User: The target is a HEPN AbiU2-like domain-containing protein from Chromobacteriaceae: MTEQQEDYIHLSVCINQLNHAWKTLNLVKNTKDNPLSGPAFCYGLIEYTRAYTTSRGTIKRKRKLDQKWIPSKYLALHNRIIDARDKIHAHSDLTTLEAFLHIDRANNTKPISMIQNNINGLEELENIEDIIHLIEETLNKLYMEQELLEASLKF

The starting design is an 81-residue minibinder: SLEALIEEIVEEVRSMSKEEILAYLEEVKRNNPDAKPELQVLELPDGRAIFVFGIAGTLIVIPVDENGNVSVRVREYPFNQ

The predicted pose of the binder on its target:
């Protein structure tokens, strides 16, 4: 696979990750009084950070999304979200925790309590509109880059 | 209307050179700030170029081959639902 093909695939994966975060955060915004809004919000932040984490399992070379796509007005917000992810990783394996919350924990509050005790970033919930706008503005630029890369591969 | 603007852009760029397309799209960008226009350009060493122009939720993709032949595609920004 060429380097250009790997760039296109990686970008497409990042776009998908940001869209997933966007969807999660819009759900949280639209269901504000749900007792799961805090945990869902933090999961949305984790989804957001995946695009900026070194890639694995998709392509041969390790890549992460460049910060150049982040609007300058949101760079401080972006950095706070990344910092919140780093503190979460220090306390737990988020992949395992996400699986438990999704599959079994409708009948058990322990994973929710564990998330509340171990998850940073919940203070950003009041900024959820700005986070959604950060994602939307980033995605718009990435969609343009995706079209540019696709056209360059088809020359 | 926005639709009319997009149709005009598509029609006008078909007969332009790369340099004319760049100048034209920069002018459209200056004249339509409320539509939040954006332009990305890739120039290749062999003379090919690709322009991607985003305006009001629409992407206009304009590849120009090494012989100056212009293609135009129009895409909508994906909805994230």
């Amino acid at each position: 696979m060429t380097e250009q093909q790997e760039d296109y695939i990686h970008l497409s994966v990042c776009i998908n990750q940001l869209n997933h975060a966007w969807k999660t955060l819009n759900l949280v915004k639209n269901t504000k009084d749900n007792p799961l809004s805090g945990p869902a919000f933090c999961y949305g932040l984790i989804e957001y950070t995946r695009a900026y984490t070194t890639s694995r399992g998709t392509i041969k070379r390790k890549r992460k999304l460049d910060q150049k796509w982040i609007p300058s007005k949101y760079l401080a917000l972006h950095n706070r979200i990344i910092d919140a992810r780093d503190k979460i990783h220090a306390h737990s394996d988020l992949t395992t925790l996400e699986a438990f919350l999704h599959i079994d924990r409708a009948n058990n509050t322990k994973p929710i309590s564990m998330i509340q005790n171990n998850i940073n970033g919940l203070e950003e919930l009041e900024n959820i509109e700005d986070i959604i706008h950060l994602i939307e503005e980033t995605l718009n630029k990435l969609y343009m880059e995706q079209e540019l890369l696709e056209a360059s591969l088809k020359f | 209307s926005l639709e009319a603007l997009i149709e005009e852009i598509v029609e006008e760029v078909r007969s332009m050179s790369k340099e004319e397309i760049l100048a034209y799209l920069e002018e459209v960008k200056r004249n339509n700030p409320d539509a939040k226009p954006e332009l990305q350009v890739l120039e290749l060493p062999d003379g090919r170029a690709i322009f991607v122009f985003g305006i009001a939720g629409t992407l206009i993709v304009i590849p120009v081959d090494e012989n100056g032949n212009v293609s135009v595609r129009v895409r909508e920004y994906p909805f994230n639902q």

Where do they meet?

Reply: The binder's four strands lie against a mostly helical stretch of the target, from Asn140 to Phe155, and its tail reaches target Trp22. All structures and outcomes here are computed estimates, not measurements. Each round makes substitutions in the template, the best binder so far.

User: Is it correct that P63V with Y77V outperforms the starting design?

Reply: Correct, the pair is predicted to outperform it and becomes the template. In a binder loop, Val77 keeps only target Tyr143, where tyrosine also covered Asn140 and Met144. Val63, on strand 3, loosens its contact with target Phe155, while binder Arg48 gains hydrogen bonds to the backbone of target Ala151 and Ser152. These may help, but neither substitution can be credited alone.

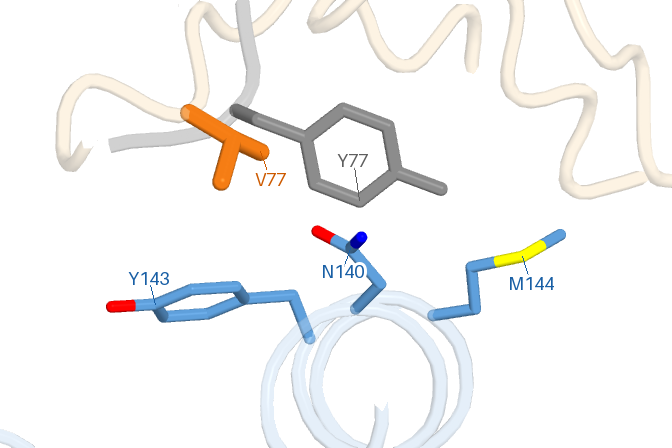
Y77V beside target Asn140, Tyr143 and Met144, with the old side chain gray, the new one orange and target residues blue. Throughout, dashed lines are the polar contacts of just the one model drawn; a bond that most other predictions lack is treated as absent in the text.

User: Does L42V with V52L enhance binding?

Reply: No, it sharply reduces predicted binding, and no reliable pose emerges. Binder Leu42 on strand 1 and Val52 on strand 2 both rest against target Leu148, with Val52 also meeting Met144 and Glu147. Shortening one and lengthening the other may spoil that fit.

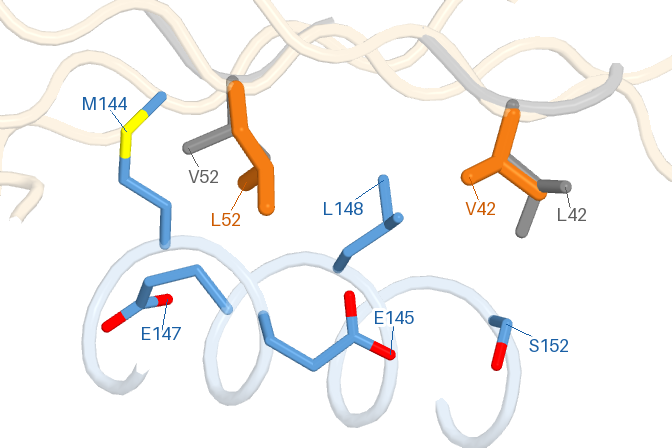
V52L and L42V laid onto the earlier pose, near target Met144, Glu147 and Leu148.

User: Are L39Y, I50T, R75K and N80W together likely to strengthen binding?

Reply: No, they are predicted to weaken it greatly. On strand 2, Thr50 keeps target Ala151 but loses isoleucine's contacts with Leu148 and Ser152. On strand 4, Lys75 retains the salt bridge to target Glu147 but drops arginine's contacts with Tyr143 and Gln146. Binder Tyr39 and Trp80 only graze the target.

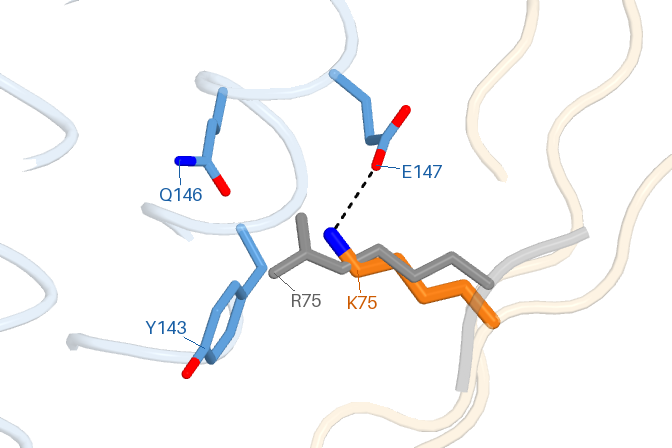
R75K beside target Tyr143, Gln146 and Glu147.

User: Gain, loss or no change from I50W with N80R?

Reply: A large predicted loss, with no dependable pose. Tryptophan may be too bulky for Ile50's place against target Leu148, Ala151 and Ser152. Binder Asn80 has no steady contact to lose, though arginine there could also contribute.

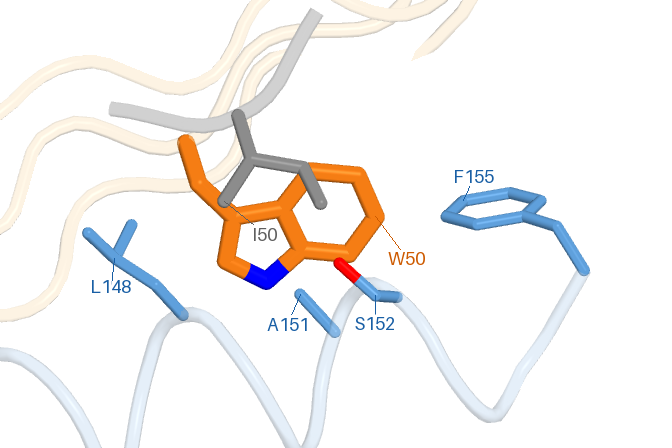
I50W beside target Leu148, Ala151, Ser152 and Phe155.

User: Can you tell me whether Q40L improves or worsens binding?

Reply: It improves predicted binding and joins the template. On strand 1, glutamine lies against target Met144, whereas leucine also engages Leu148. A nonpolar side chain plausibly suits this greasy patch, shielding it from water.

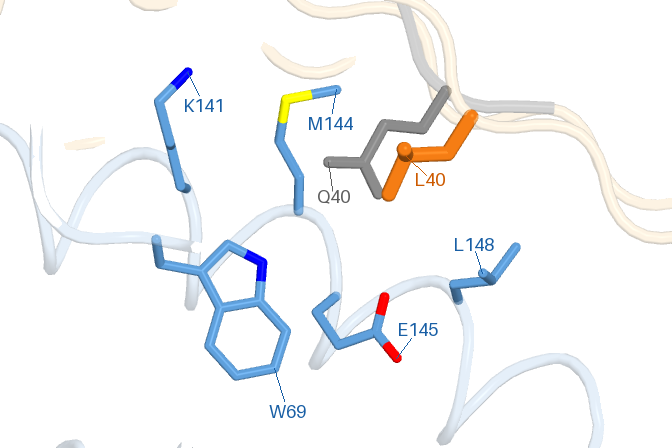
Q40L near target Met144, Glu145 and Leu148.

User: Should L42F, R73A, P78N and F79Y go into affinity maturation?

Reply: No, they are predicted to undermine binding severely, and the pose becomes uncertain. They disturb Leu42's contact with target Leu148, Arg73's salt bridge to target Glu147, Pro78's contact with target Tyr143, and Phe79's seat against target Trp22, Glu136 and Leu139. The blame cannot be divided.

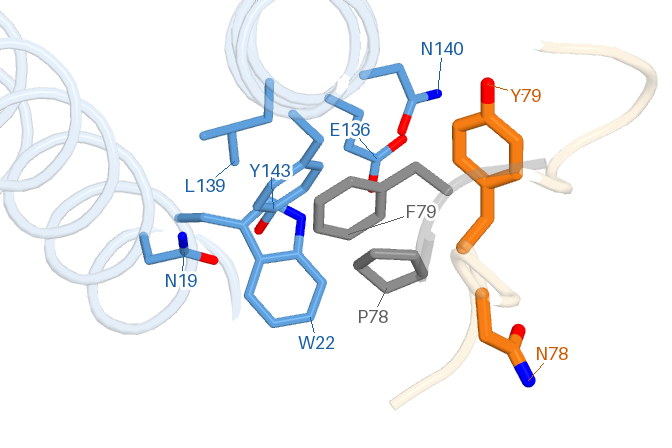
F79Y and P78N laid onto the earlier pose, near target Trp22, Leu139 and Tyr143.

User: Is it correct that V52R with R75F beats the template?

Reply: Incorrect, it is predicted to fall far short, with no trustworthy pose. V52R puts a long, charged side chain where valine fits against target Met144, Glu147 and Leu148. Phenylalanine at binder position 75 cannot replace arginine's salt bridge to Glu147 or hydrogen bond to Gln146. Either could be costly.

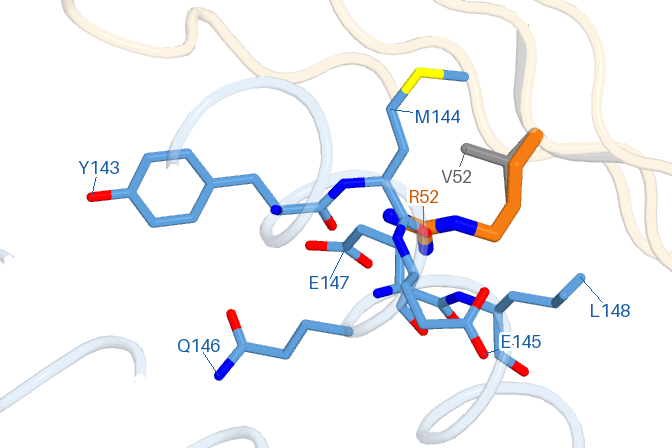
V52R laid onto the earlier pose, near target Met144, Glu147 and Leu148.

User: Do L42R, V77R, F79V and N80A enhance binding?

Reply: Yes, they enhance predicted binding, and all four carry forward. Arg42 keeps leucine's contact with target Leu148 and adds a salt bridge to Glu145. In the binder's tail, Val79 gives up phenylalanine's seat, Ala80 now meets target Trp22, and Gln81 forms a backbone hydrogen bond with target Asn19. Arg77 leaves target Tyr143 and just brushes Asn140 and Met144. The salt bridge is a plausible contributor, but is not isolated.

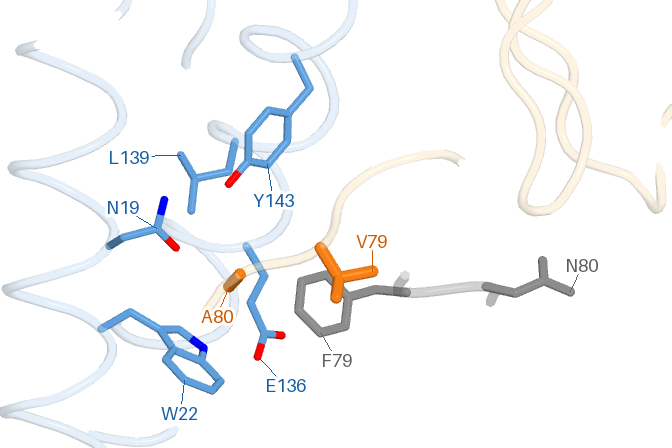
F79V and N80A, with the old binder laid onto the new pose, near target Asn19, Trp22 and Leu139.

User: Is R42L with D46E likely to strengthen binding?

Reply: No, the prediction is much weaker binding and no settled pose. Leucine cannot form Arg42's salt bridge to target Glu145. Binder Asp46, in a loop, pairs with target Lys154, and glutamate keeps the charge but may be too long.

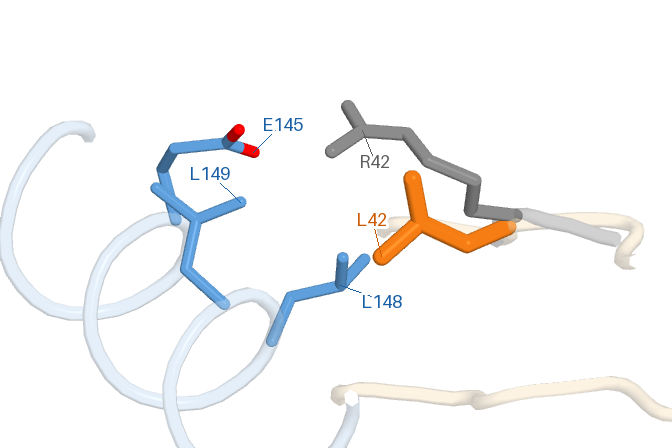
R42L laid onto the earlier pose, beside target Glu145, Leu148 and Leu149.

User: Gain, loss or no change from E38F with V79G?

Reply: A large computed loss, and the pose shifts. On strand 1, Phe38 meets target Asn140 and Tyr143, abandoning glutamate's salt bridge to Lys141 and contact with Met144. Gly79, like valine, only skims the target, and binder Leu40 leaves target Leu148. The lost charge pair may have helped align the sheet.

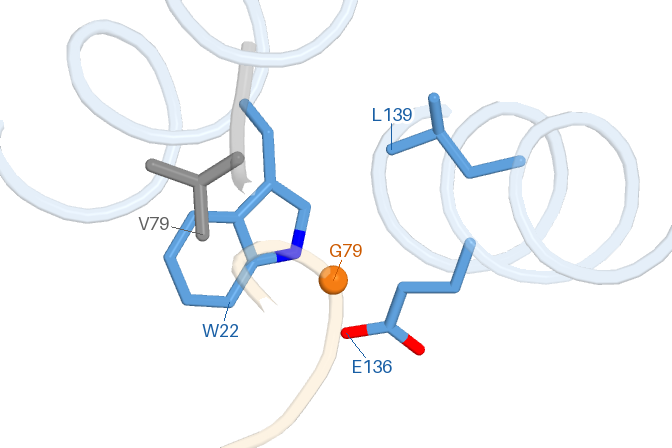
V79G, with the old binder laid onto the new pose, near target Trp22, Glu136 and Leu139.

User: Do E38G, I50P, R75Y and Q81M improve or worsen binding?

Reply: They worsen predicted binding greatly, leaving the pose unresolved. Binder Glu38 and Arg75 can no longer pair with target Lys141 and Glu147, and proline may distort strand 2 where Ile50 meets target Leu148. Binder Gln81 bonds to target Asn19 and Lys23 through backbone, so methionine's effect is unclear.

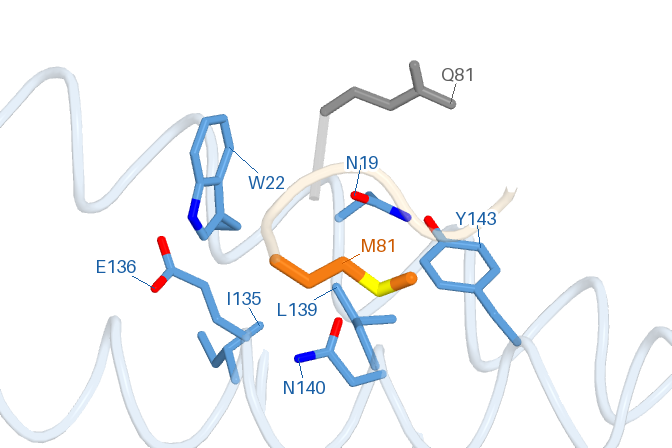
Q81M laid onto the earlier pose, near target Asn19, Trp22 and Glu136.

User: Should R42E and R48Q be adopted?

Reply: No, they are expected to undermine binding. Glu42 still touches target Leu148, but its charge now matches that of Glu145, ending the salt bridge. On strand 2, Gln48 loses arginine's hydrogen bonds to the backbone of target Ala151 and Ser152, perhaps for lack of reach.

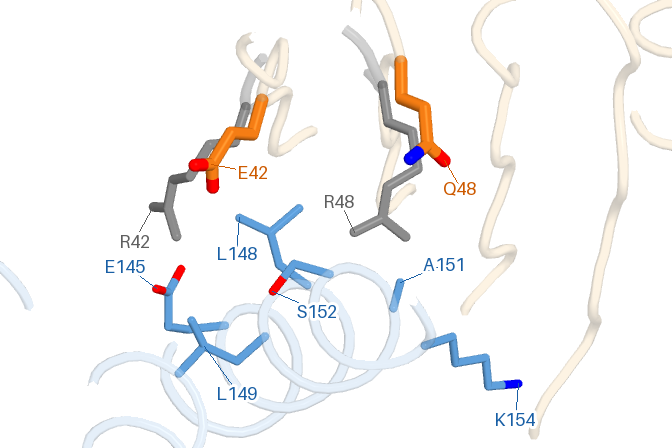
R42E and R48Q near target Glu145, Leu148, Ala151 and Ser152.

User: Is it correct that L40T, R48K, V79L and Q81R together outperform the template?

Reply: Incorrect, they underperform in the prediction. Thr40 keeps target Leu148 but loses Met144 and Glu145. Lys48 makes none of arginine's contacts, suggesting that positive charge alone is insufficient. Leu79 gains target Trp22 and Leu139, and Arg81 trades backbone bonds for a salt bridge to target Glu136, apparently without compensating.

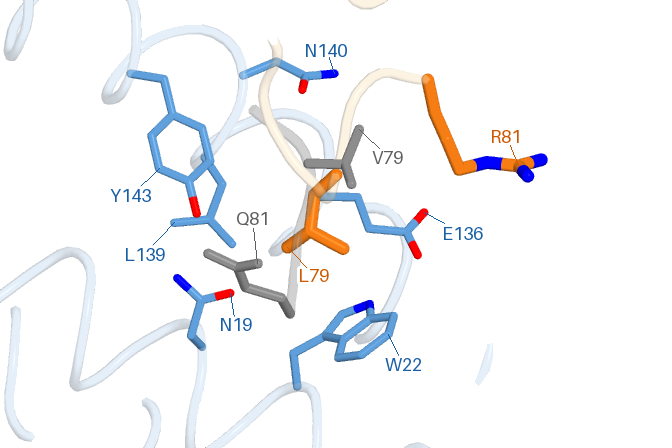
V79L and Q81R near target Trp22, Glu136 and Leu139.

User: Does R77I enhance binding?

Reply: No, it reduces predicted binding. Isoleucine settles against target Tyr143, whereas arginine only brushes Asn140 and Met144. Binder Gln81 loses its backbone bond to target Asn19, so the tail's placement may matter, but the contacts don't fully explain this.

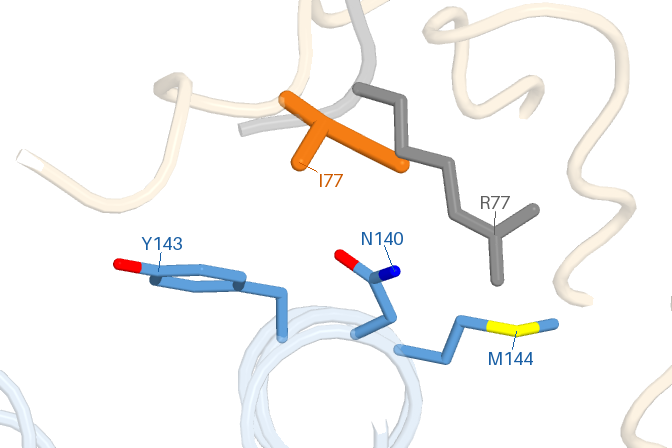
R77I beside target Asn140, Tyr143 and Met144.

User: Is L40Q likely to strengthen binding?

Reply: No, it is predicted to weaken it. Glutamine holds target Met144 but lets go of Glu145 and Leu148. This mirrors Q40L, supporting the inference that leucine's nonpolar reach across the patch matters.

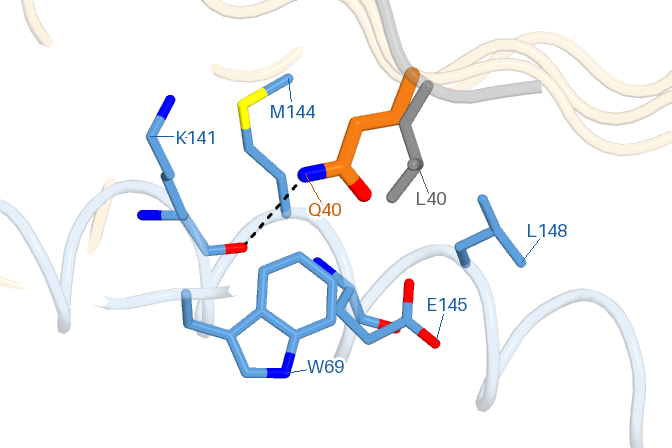
L40Q near target Met144, Glu145 and Leu148.

User: Gain, loss or no change from A35L, R42L, P45E and D46E?

Reply: A predicted loss. Leu42 keeps target Leu148, but the salt bridges from binder positions 42 and 46 to target Glu145 and Lys154 vanish. Loop positions 35 and 45 make no steady contact before or after. Binder Leu44 and Arg48 move from target Ser152 toward Phe155. The contacts don't show why this costs less than R42L and D46E alone.

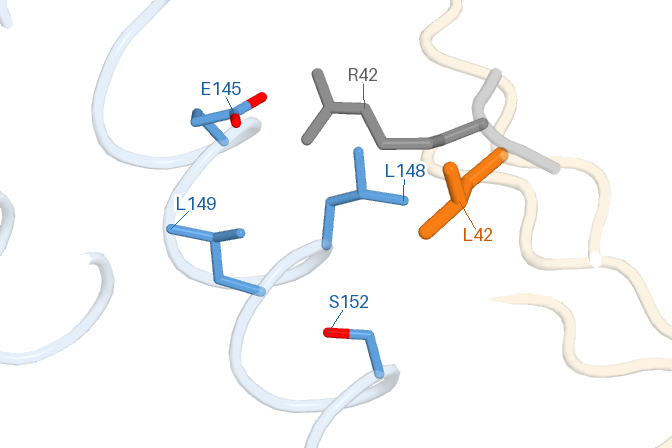
R42L beside target Glu145, Leu148, Leu149 and Ser152.

User: Does I50Q improve or worsen binding?

Reply: It worsens predicted binding greatly. Glutamine keeps target Ala151 and Ser152, even adding a hydrogen bond to Ala151's backbone, but loses Leu148. With the threonine, tryptophan and proline variants also faring badly, this position seems to need isoleucine's nonpolar shape.

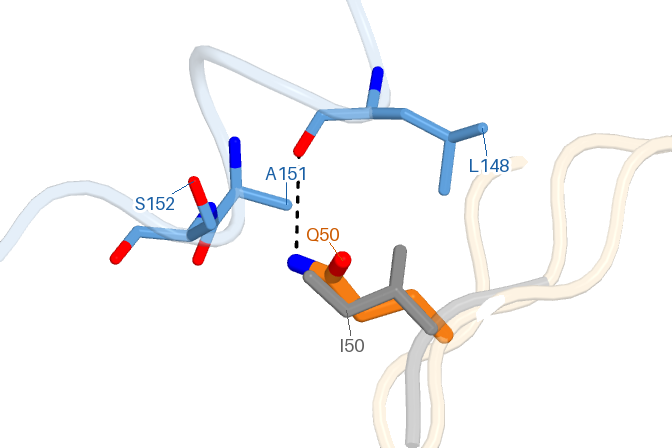
I50Q beside target Leu148, Ala151 and Ser152.

User: Should L40F, G54I, V79T and A80G be kept?

Reply: No, they are predicted to undermine binding badly, and the pose shifts. Phe40 keeps target Met144 but trades Glu145 and Leu148 for Asn140. On strand 2, Ile54 also meets Asn140, where glycine grazed Met144. Thr79 makes only faint contacts, and Gly80 loses target Trp22. Added bulk may displace the sheet, since the salt bridges from binder Glu38 and Arg42 both break.

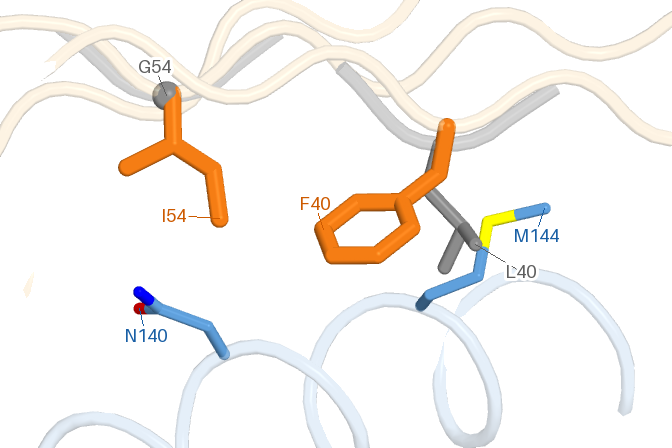
L40F and G54I, with the old binder laid onto the new pose, beside target Asn140 and Met144.

User: Is it correct that R42H with R77Y outperforms the template?

Reply: Incorrect, it is predicted to underperform by a wide margin. His42 keeps target Leu148 but loses the salt bridge to Glu145, and binder Leu40 loses both those residues. Tyr77 gains target Tyr143 and a hydrogen bond to Glu147, which apparently cannot offset the weakened strand 1.

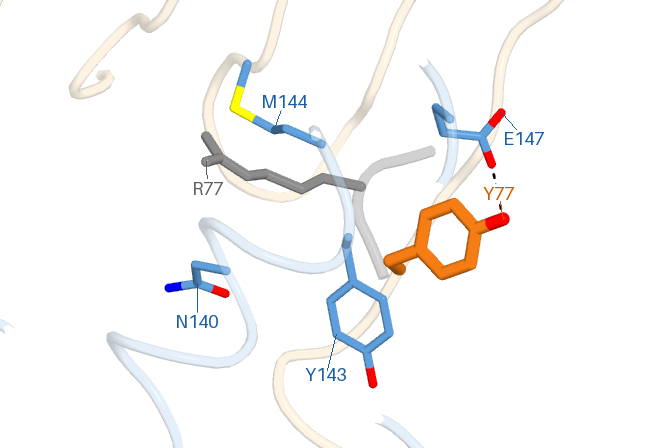
R77Y near target Asn140, Tyr143, Met144 and Glu147.

User: Which design comes out best overall?

Reply: The template from round 8, carrying Q40L, L42R, P63V, Y77R, F79V and N80A, is predicted to bind far better than the start, with a confidently modelled interface: SLEALIEEIVEEVRSMSKEEILAYLEEVKRNNPDAKPELLVRELPDGRAIFVFGIAGTLIVIVVDENGNVSVRVRERPVAQ

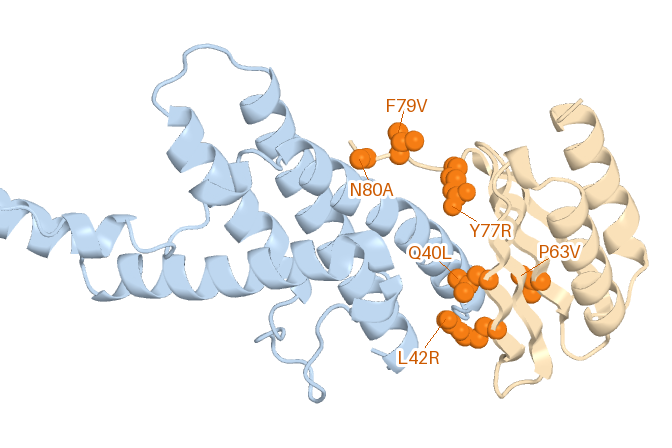
The final complex, with the target pale blue, the binder pale orange and side chains that differ from the start as orange spheres.

User: What does this target want from a binder?

Reply: The predictions favor medium-sized nonpolar side chains over target Met144 and Leu148, supplied by binder Leu40, Ile50 and Val52. Around them, they favor complementary charges: binder Glu38, Arg42, Asp46 and Arg75 facing target Lys141, Glu145, Lys154 and Glu147, respectively. Binder Arg48 bonds to the target backbone at Ala151 and Ser152, while in the tail Pro78 and Ala80 meet target Tyr143 and Trp22, and arginine is preferred to isoleucine at 77.

Single substitutions support binder positions 40, 50 and 77, while the rest is inferred from grouped changes. The predictions disfavor polar or oversized side chains in the nonpolar center, broken salt bridges, and even similar-looking replacements for Arg48 or Asp46.